# Side-chain replacements in a minibinder against a YCII-related protein

A phenylalanine projecting from a helix was the landmark of the binding site on the target, a YCII-related domain-containing protein from Mucilaginibacter. A 73-residue minibinder laid its sheet across this helix, a neighbouring loop and a strand edge. All structures and outcomes described here were computed, and none was tested experimentally.

Target sequence: MTKYIILVREPDGRADRPTEEQQSTHRANWNKWFEKHGPTGNFLGGSALSLNGKIIKGPDAEVIDGIHKVGAEIVGGYLLIQAENMDKAVEMAREIPVFEVDGYLEVRELQVTG

Starting binder sequence: SPNERTYYDEDGNEIVIDLFAEVRFGSFTLAAYRIKINGEYLYVLGPEEYDSDDDESKEEAFKYILKNVLGID

The two are predicted to dock like this:
């Protein structure tokens, strides 16, 4: 089994208020995903990320308030999974209801180091 | 772990409830829980009203799971 991080890339949508129908649908689709992939042990955890962050860079480890952005796009959350290979990891990720929000997923293999 | 609670039912069986993931949907957060009972695991979403920045909301979510998902007062 190889570990993968799934990065949720999206505009900041925190001010958006989904309708009750949208909330119910999104909740049901996420519940289906968790019920399928939780008991297998292949979902390892994940979280939405707040806008509260710091950037540390340069030879003096300078601390800069805020989060990294690519245009208006942020990393809004992540999931950690395991799968036999990238094709199987992508199968798991494609079932995530990301298209119900204005975002997309980036699936990256974790490098095993010693 | 601050995201884990241990409870016992009337028969003394151990129940471990772990906040396992959070997902954001606009202005709302959906919390996902892993529940271990008698060597088995359940995966459920927490209450619809949830504020990840409020400690009281987090505590109420564990109580919600205990009462409304597991039937334990």
């Amino acid at each position: 089994m190889t570990k993968y991080i799934i990065l949720v890339r999206e505009p900041d949508g925190r001010a958006d208020r989904p309708t009750e129908e949208q909330q119910s649908t999104h909740r049901a689709n996420w519940n289906k995903w968790f019920e399928k992939h939780g008991p297998t042990g292949n979902f390892l955890g994940g979280s939405a990320l707040s806008l509260n962050g710091k950037i540390i860079k340069g030879p003096d480890a300078e601390v800069i308030d805020g989060i990294h952005k690519v245009g208006a796009e942020i990393v809004g959350g992540y999931l950690l999974i395991q799968a036999e290979n990238m094709d199987k990891a992508v199968e798991m990720a494609r079932e995530i209801p990301v298209f119900e929000v204005d975002g997309y997923l980036e699936v990256r293999e974790l490098q095993v180091t010693g | 772990s601050p995201n884990e609670r241990t409870y016992y039912d009337e028969d003394g069986n151990e129940i471990v409830i772990d906040l396992f993931a959070e997902v954001r949907f606009g202005s709302f957060t959906l919390a996902a829980y892993r529940i271990k009972i008698n060597g088995e695991y359940l995966y459920v979403l927490g209450p619809e009203e949830y504020d990840s920045d409020d400690d009281e909301s987090k505590e109420e979510a564990f109580k919600y799971i205990l009462k409304n998902v597991l039937g334990i007062d």

Target residues are labelled as such; all others belong to the binder. Each candidate was made from the running best, which changed only where stated.

## The hairpin of strands 2 and 3

The predicted effect of E22F/G26E/P47Y on affinity was strongly detrimental. E22 had paired its backbone with target A48, the turn residue G26 had grazed target G13, R14, D16 and P18, and P47 had lain near target R27. The candidate could not be placed reliably. Crowding at the turn was one possible cause.

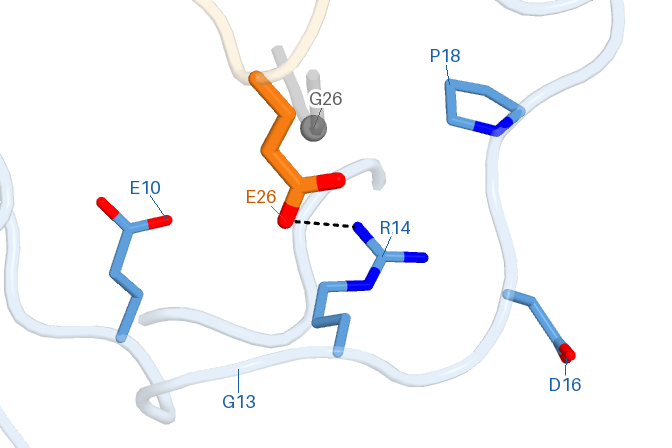
G26E near target E10, G13, R14, D16 and P18, with the old side chain in gray, the new in orange and target residues in blue. Here and below, any dashes link polar atoms that lie close in one sampled model; the text follows the consensus of the predictions, so the two can differ.

Of the running best and the R24P/E48Q candidate, the better predicted binder was by far the running best. R24 had formed a salt bridge with target E10, whereas E48 had only brushed target R27. No dependable complex emerged, perhaps because proline, lacking an amide hydrogen, disrupted strand 2.

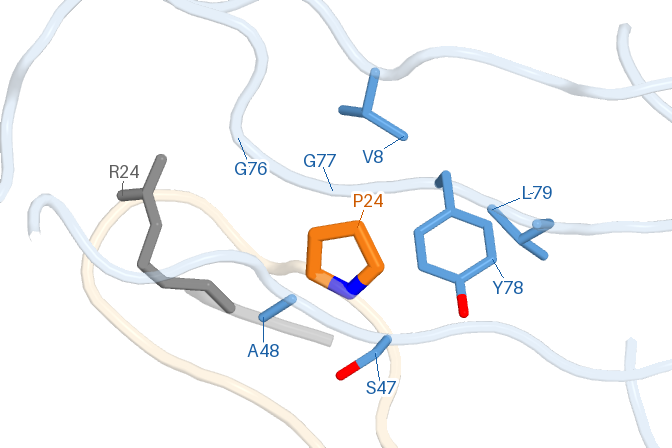
R24P with target V8, S47, A48 and G76 to L79.

The F28Y/L30Y candidate was predicted to be much the stronger binder and became the running best. On strand 3, Y28 kept the packing against target P18 and Q23 and added target R17. Y30 retained the leucine's contact with target R27 while also packing against and hydrogen-bonding to target Q23. Rings with polar tips appeared to suit this partly polar surface, although neither replacement was tested alone.

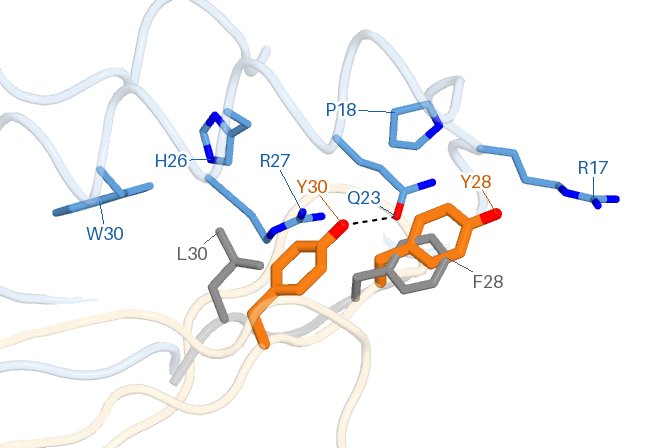
F28Y/L30Y with target R17, P18, Q23, H26, R27 and W30.

## Strand 4 and the following loop

Predicted binding strength for Y33A/Y43M/V44A was far lower than for the running best. Y43 had rested on target F34, G38 and F43, V44 had skimmed the helix, and Y33 had made no lasting target contact. The new binding mode was uncertain; the truncations to alanine may have weakened the binder's own sheet.

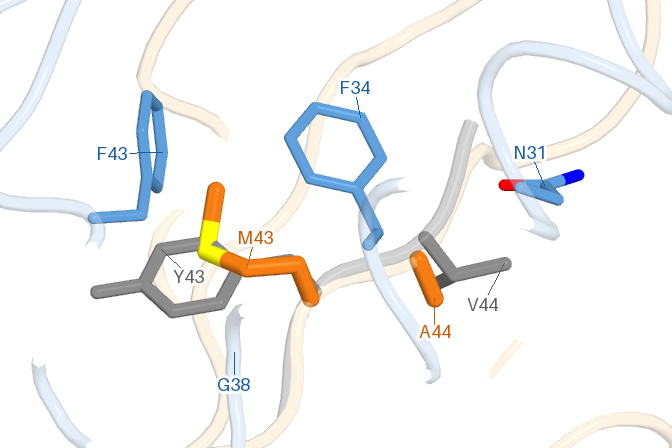
Y43M/V44A laid onto the earlier design's pose, with target N31, F34, G38 and F43.

Y43M/E48D yielded a binder predicted to be looser. M43 kept the tyrosine's partners, target F34, G38 and F43, and the loop residue D48 gained a salt bridge with target R27. These seemingly favorable contacts did not explain the decline.

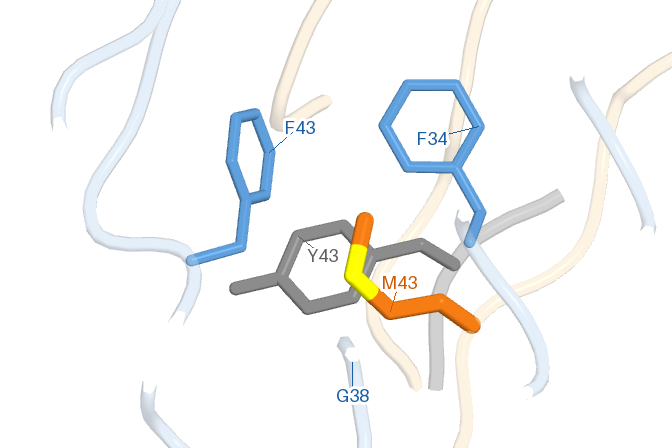
Y43M with target F34, G38 and F43.

The computed effect of G46I/P47D on affinity was severely detrimental. Both loop residues had lain at the fringe of target R27; D47 now formed a salt bridge with it, while I46 made no persistent contact. Hydrogen bonds from Y30 to target Q23 and from the L45 backbone to target N31 disappeared, suggesting that the altered loop disturbed the fit along the helix.

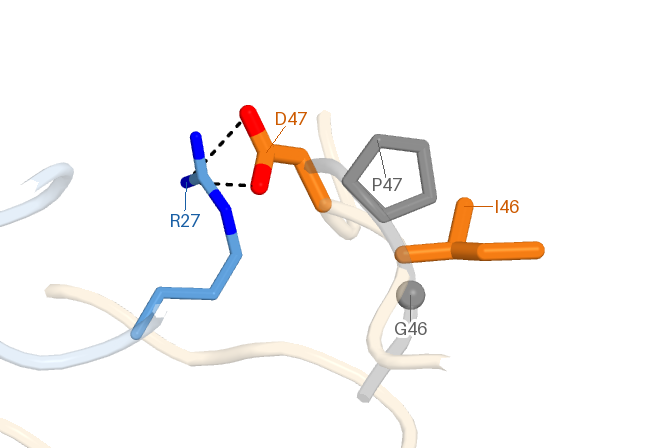
G46I/P47D with target R27.

Between the running best and T29I/G46L, neither was predicted to bind better, and the running best was kept. Neither I29 on strand 3 nor L46 engaged the target steadily. Packing was redistributed, with Y43 exchanging target G38 and F43 for target E35 and F20 gaining target F34, so gains may have offset losses.

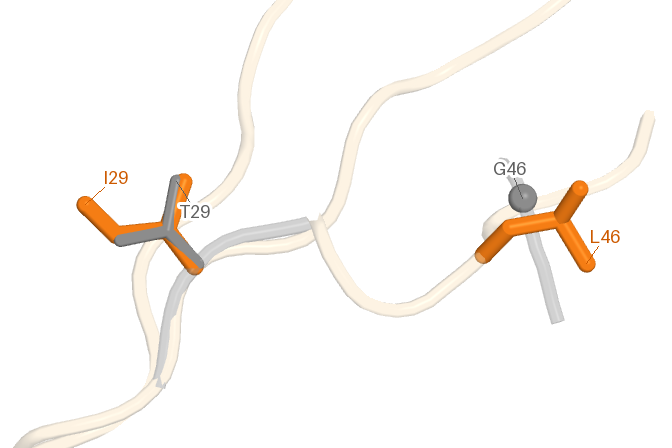
T29I/G46L, with no target residue close enough to be drawn.

The Y43L/P47S candidate was modelled as much the weaker binder. L43 reached target F34 and G38 but no longer target F43, S47 lost the proline's marginal contact with target R27, and L45 came away from target F34. Poorer coverage of the aromatic patch or a more flexible loop could have been responsible.

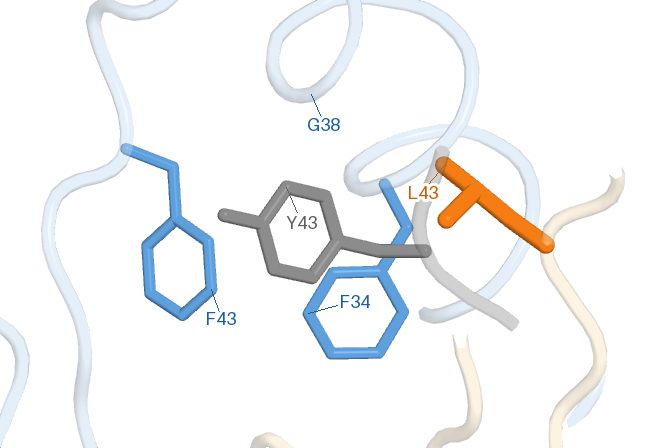
Y43L with target F34, G38 and F43.

## Across the face of the sheet

Expected binding strength for R24K/L45M was lower than for the running best. K24 preserved the salt bridge with target E10 and stayed near the like-charged target R14. M45 kept the leucine's packing against target R27, W30 and F34 and extended it to target N31. The contacts offered no clear reason for the loss.

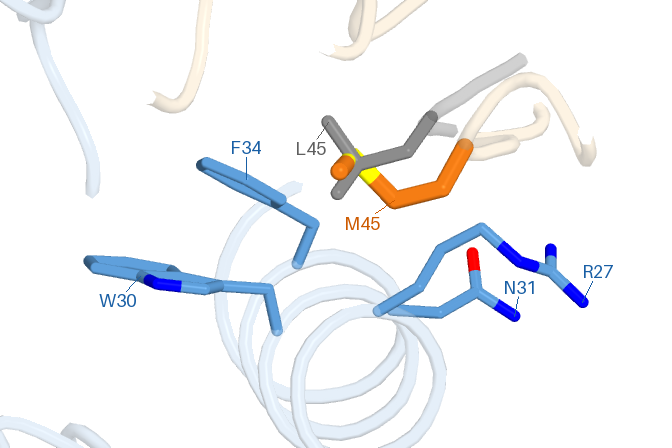
L45M with target R27, W30, N31 and F34.

V23I/F25I/Y41L gave a far looser predicted binder. V23 had lain against target W30, F25 had nestled among target P18, Q22, Q23, H26, E100 and V101, and Y41 had grazed target G38 and P39. No trustworthy placement was obtained. Removal of the well-enclosed F25 ring was a plausible but unproven cause.

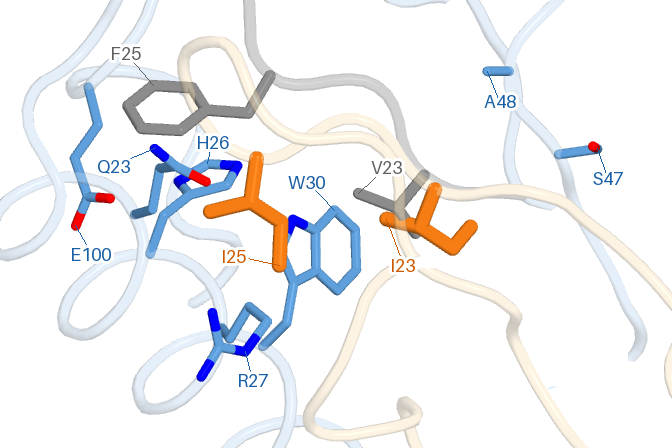
V23I/F25I laid onto the earlier design's pose, with target Q23, H26, R27, W30 and E100.

The predicted effect of S27P/E40K/Y43M on affinity was beneficial, and all three replacements were carried forward. In the hairpin turn, P27 traded the serine's hydrogen bonds with target D16 for packing against target R14, D16 and P18. Position 40 stayed clear of the target, and M43 kept the tyrosine's partners. Because Y43M had also appeared in poorer candidates, a turn stiffened by proline was an attractive explanation, though it was not isolated.

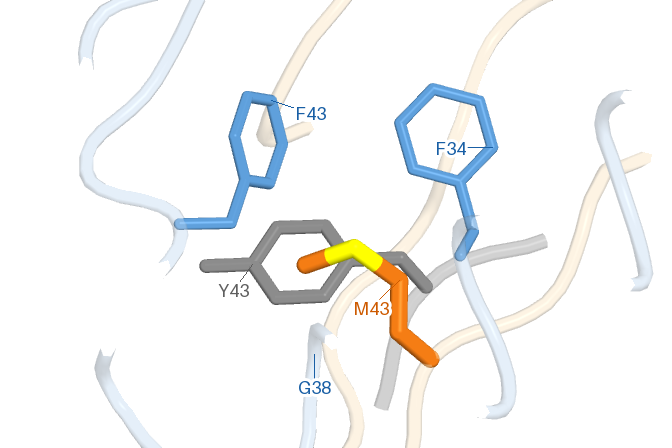
Y43M beside target F34, G38 and F43.

Of the new running best and M43I/Y64R, the running best was the better predicted binder. I43 touched the same residues as methionine, and helix position 64 remained outside the interface. However, V23 lost target F34 and L45 lost target W30. The branched isoleucine may have shifted the sheet, or R64 may have unsettled the fold.

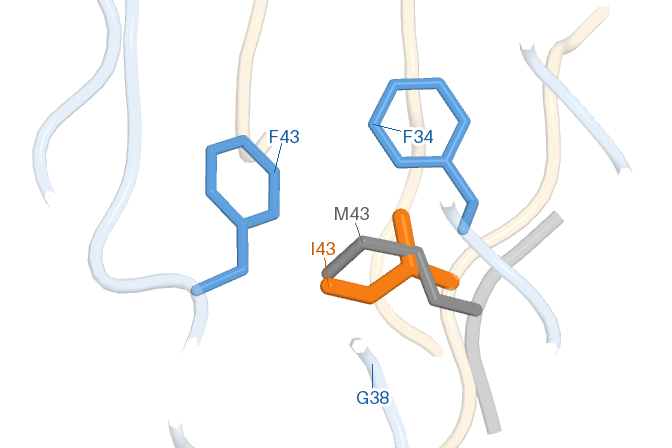
M43I with target F34, G38 and F43.

## The rim of the interface

The Y41L/P47F candidate was computed to be a far weaker binder. L41 on strand 4 settled against target P39, which the tyrosine had only brushed, while F47 lost the proline's slight contact with target R27. M43 separated from target F34, G38 and F43, a loss that probably outweighed the gains.

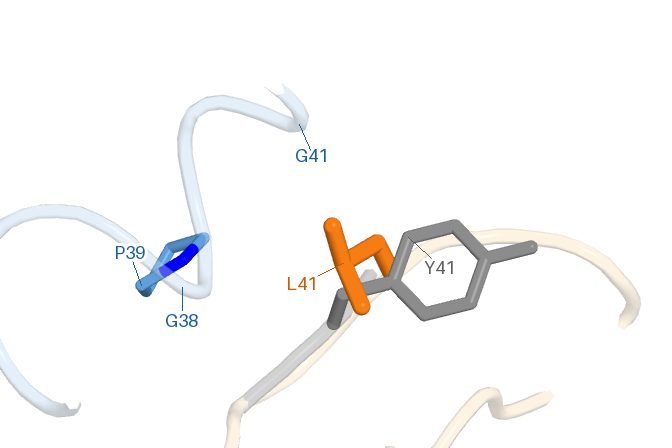
Y41L with target G38, P39 and G41.

Predicted binding strength for T29I/Y41I was higher, and this candidate became the running best. I41 also packed against target P39, but here M43 held its contacts. Position 29 still lacked a steady partner, and R24 gave up target E10 and D12 for a hydrogen bond to the backbone of target L49. Isoleucine favors strands and may have supported the sheet at either position.

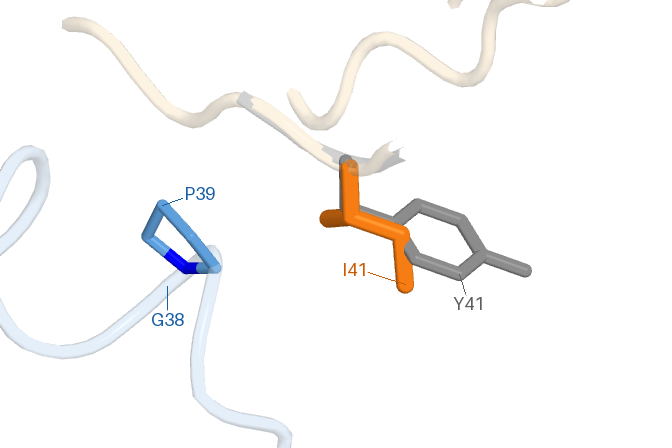
Y41I with target G38 and P39.

Applied to this binder, P47D/D55E loosened predicted binding. D47, like the proline, scarcely reached target R27, and helix position 55 stayed out of contact. R24 returned from target L49 to target E10 and D12, while E22 lost its backbone pairing with target G46, which may have weakened the strand junction.

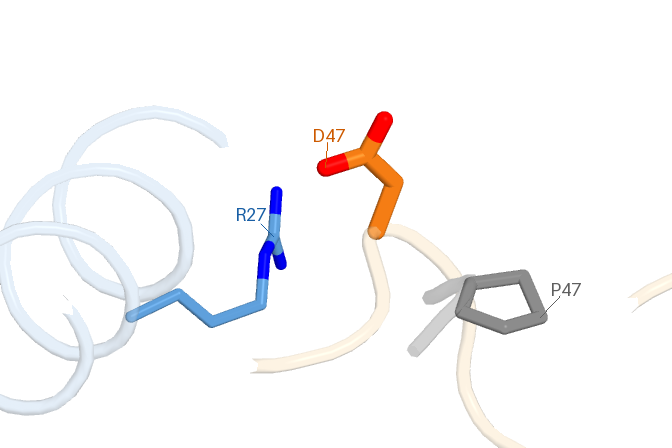
P47D with target R27.

The modelled effect of F25K/P27I on affinity was detrimental. K25 hydrogen-bonded to the backbone of target E100 but lacked the ring's packing against target Q22 and Q23. I27 exchanged the proline's packing partners for target A15 and R17 and formed a backbone hydrogen bond with target D16. The new polar contacts apparently did not compensate for the changed packing.

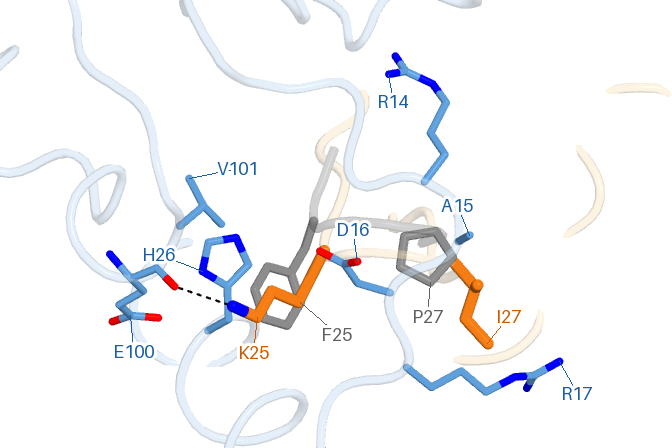
F25K/P27I with target R14 to R17, H26, E100 and V101.

Between the running best and L42Y/G46L/E48D, the running best was expected to bind better. Y42 lost the leucine's faint contact with target P39. Target R27 had been held by a backbone hydrogen bond from G46 and a salt bridge from E48, and neither survived, plausibly because the loop shifted or the shorter aspartate could not reach.

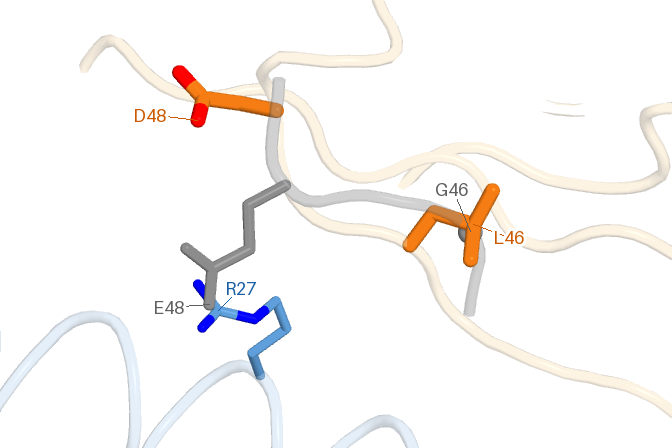
G46L/E48D with target R27.

## The whole interface

The best design overall was the T29I/Y41I candidate, which carried S27P/F28Y/T29I/L30Y/E40K/Y41I/Y43M relative to the start. It was predicted to bind far better than the starting design, and its interface was modelled with confidence.

Final binder sequence: SPNERTYYDEDGNEIVIDLFAEVRFGPYIYAAYRIKINGKILMVLGPEEYDSDDDESKEEAFKYILKNVLGID

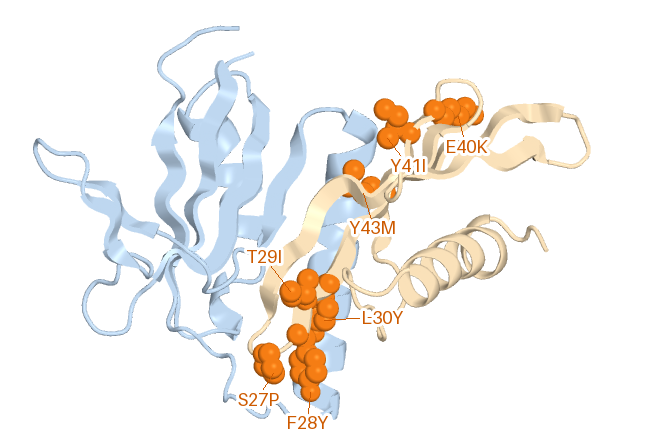
The final complex, with the target in pale blue, the binder in pale orange and side chains that differ from the start as orange spheres.

The predictions favored backbone pairing between E22 and target G46 and A48, beside a nonpolar face in which F20, V23, M43 and L45 covered target W30, F34 and F43, and I41 met target P39. At the hairpin, they favored phenylalanine at 25, proline at 27 and tyrosines at 28 and 30 around target P18, Q23 and H26. G46 and a glutamate at 48 engaged target R27.

Because replacements always came in groups, the features to avoid remained inferences. The predictions disfavored candidates that replaced R24, F25 or P47, shortened E48 to aspartate, or placed leucine at 41 or a branched aliphatic side chain at 43. A new salt bridge was no assurance of improvement, and the favored designs kept the target's aromatic patch covered while extending the packing around it.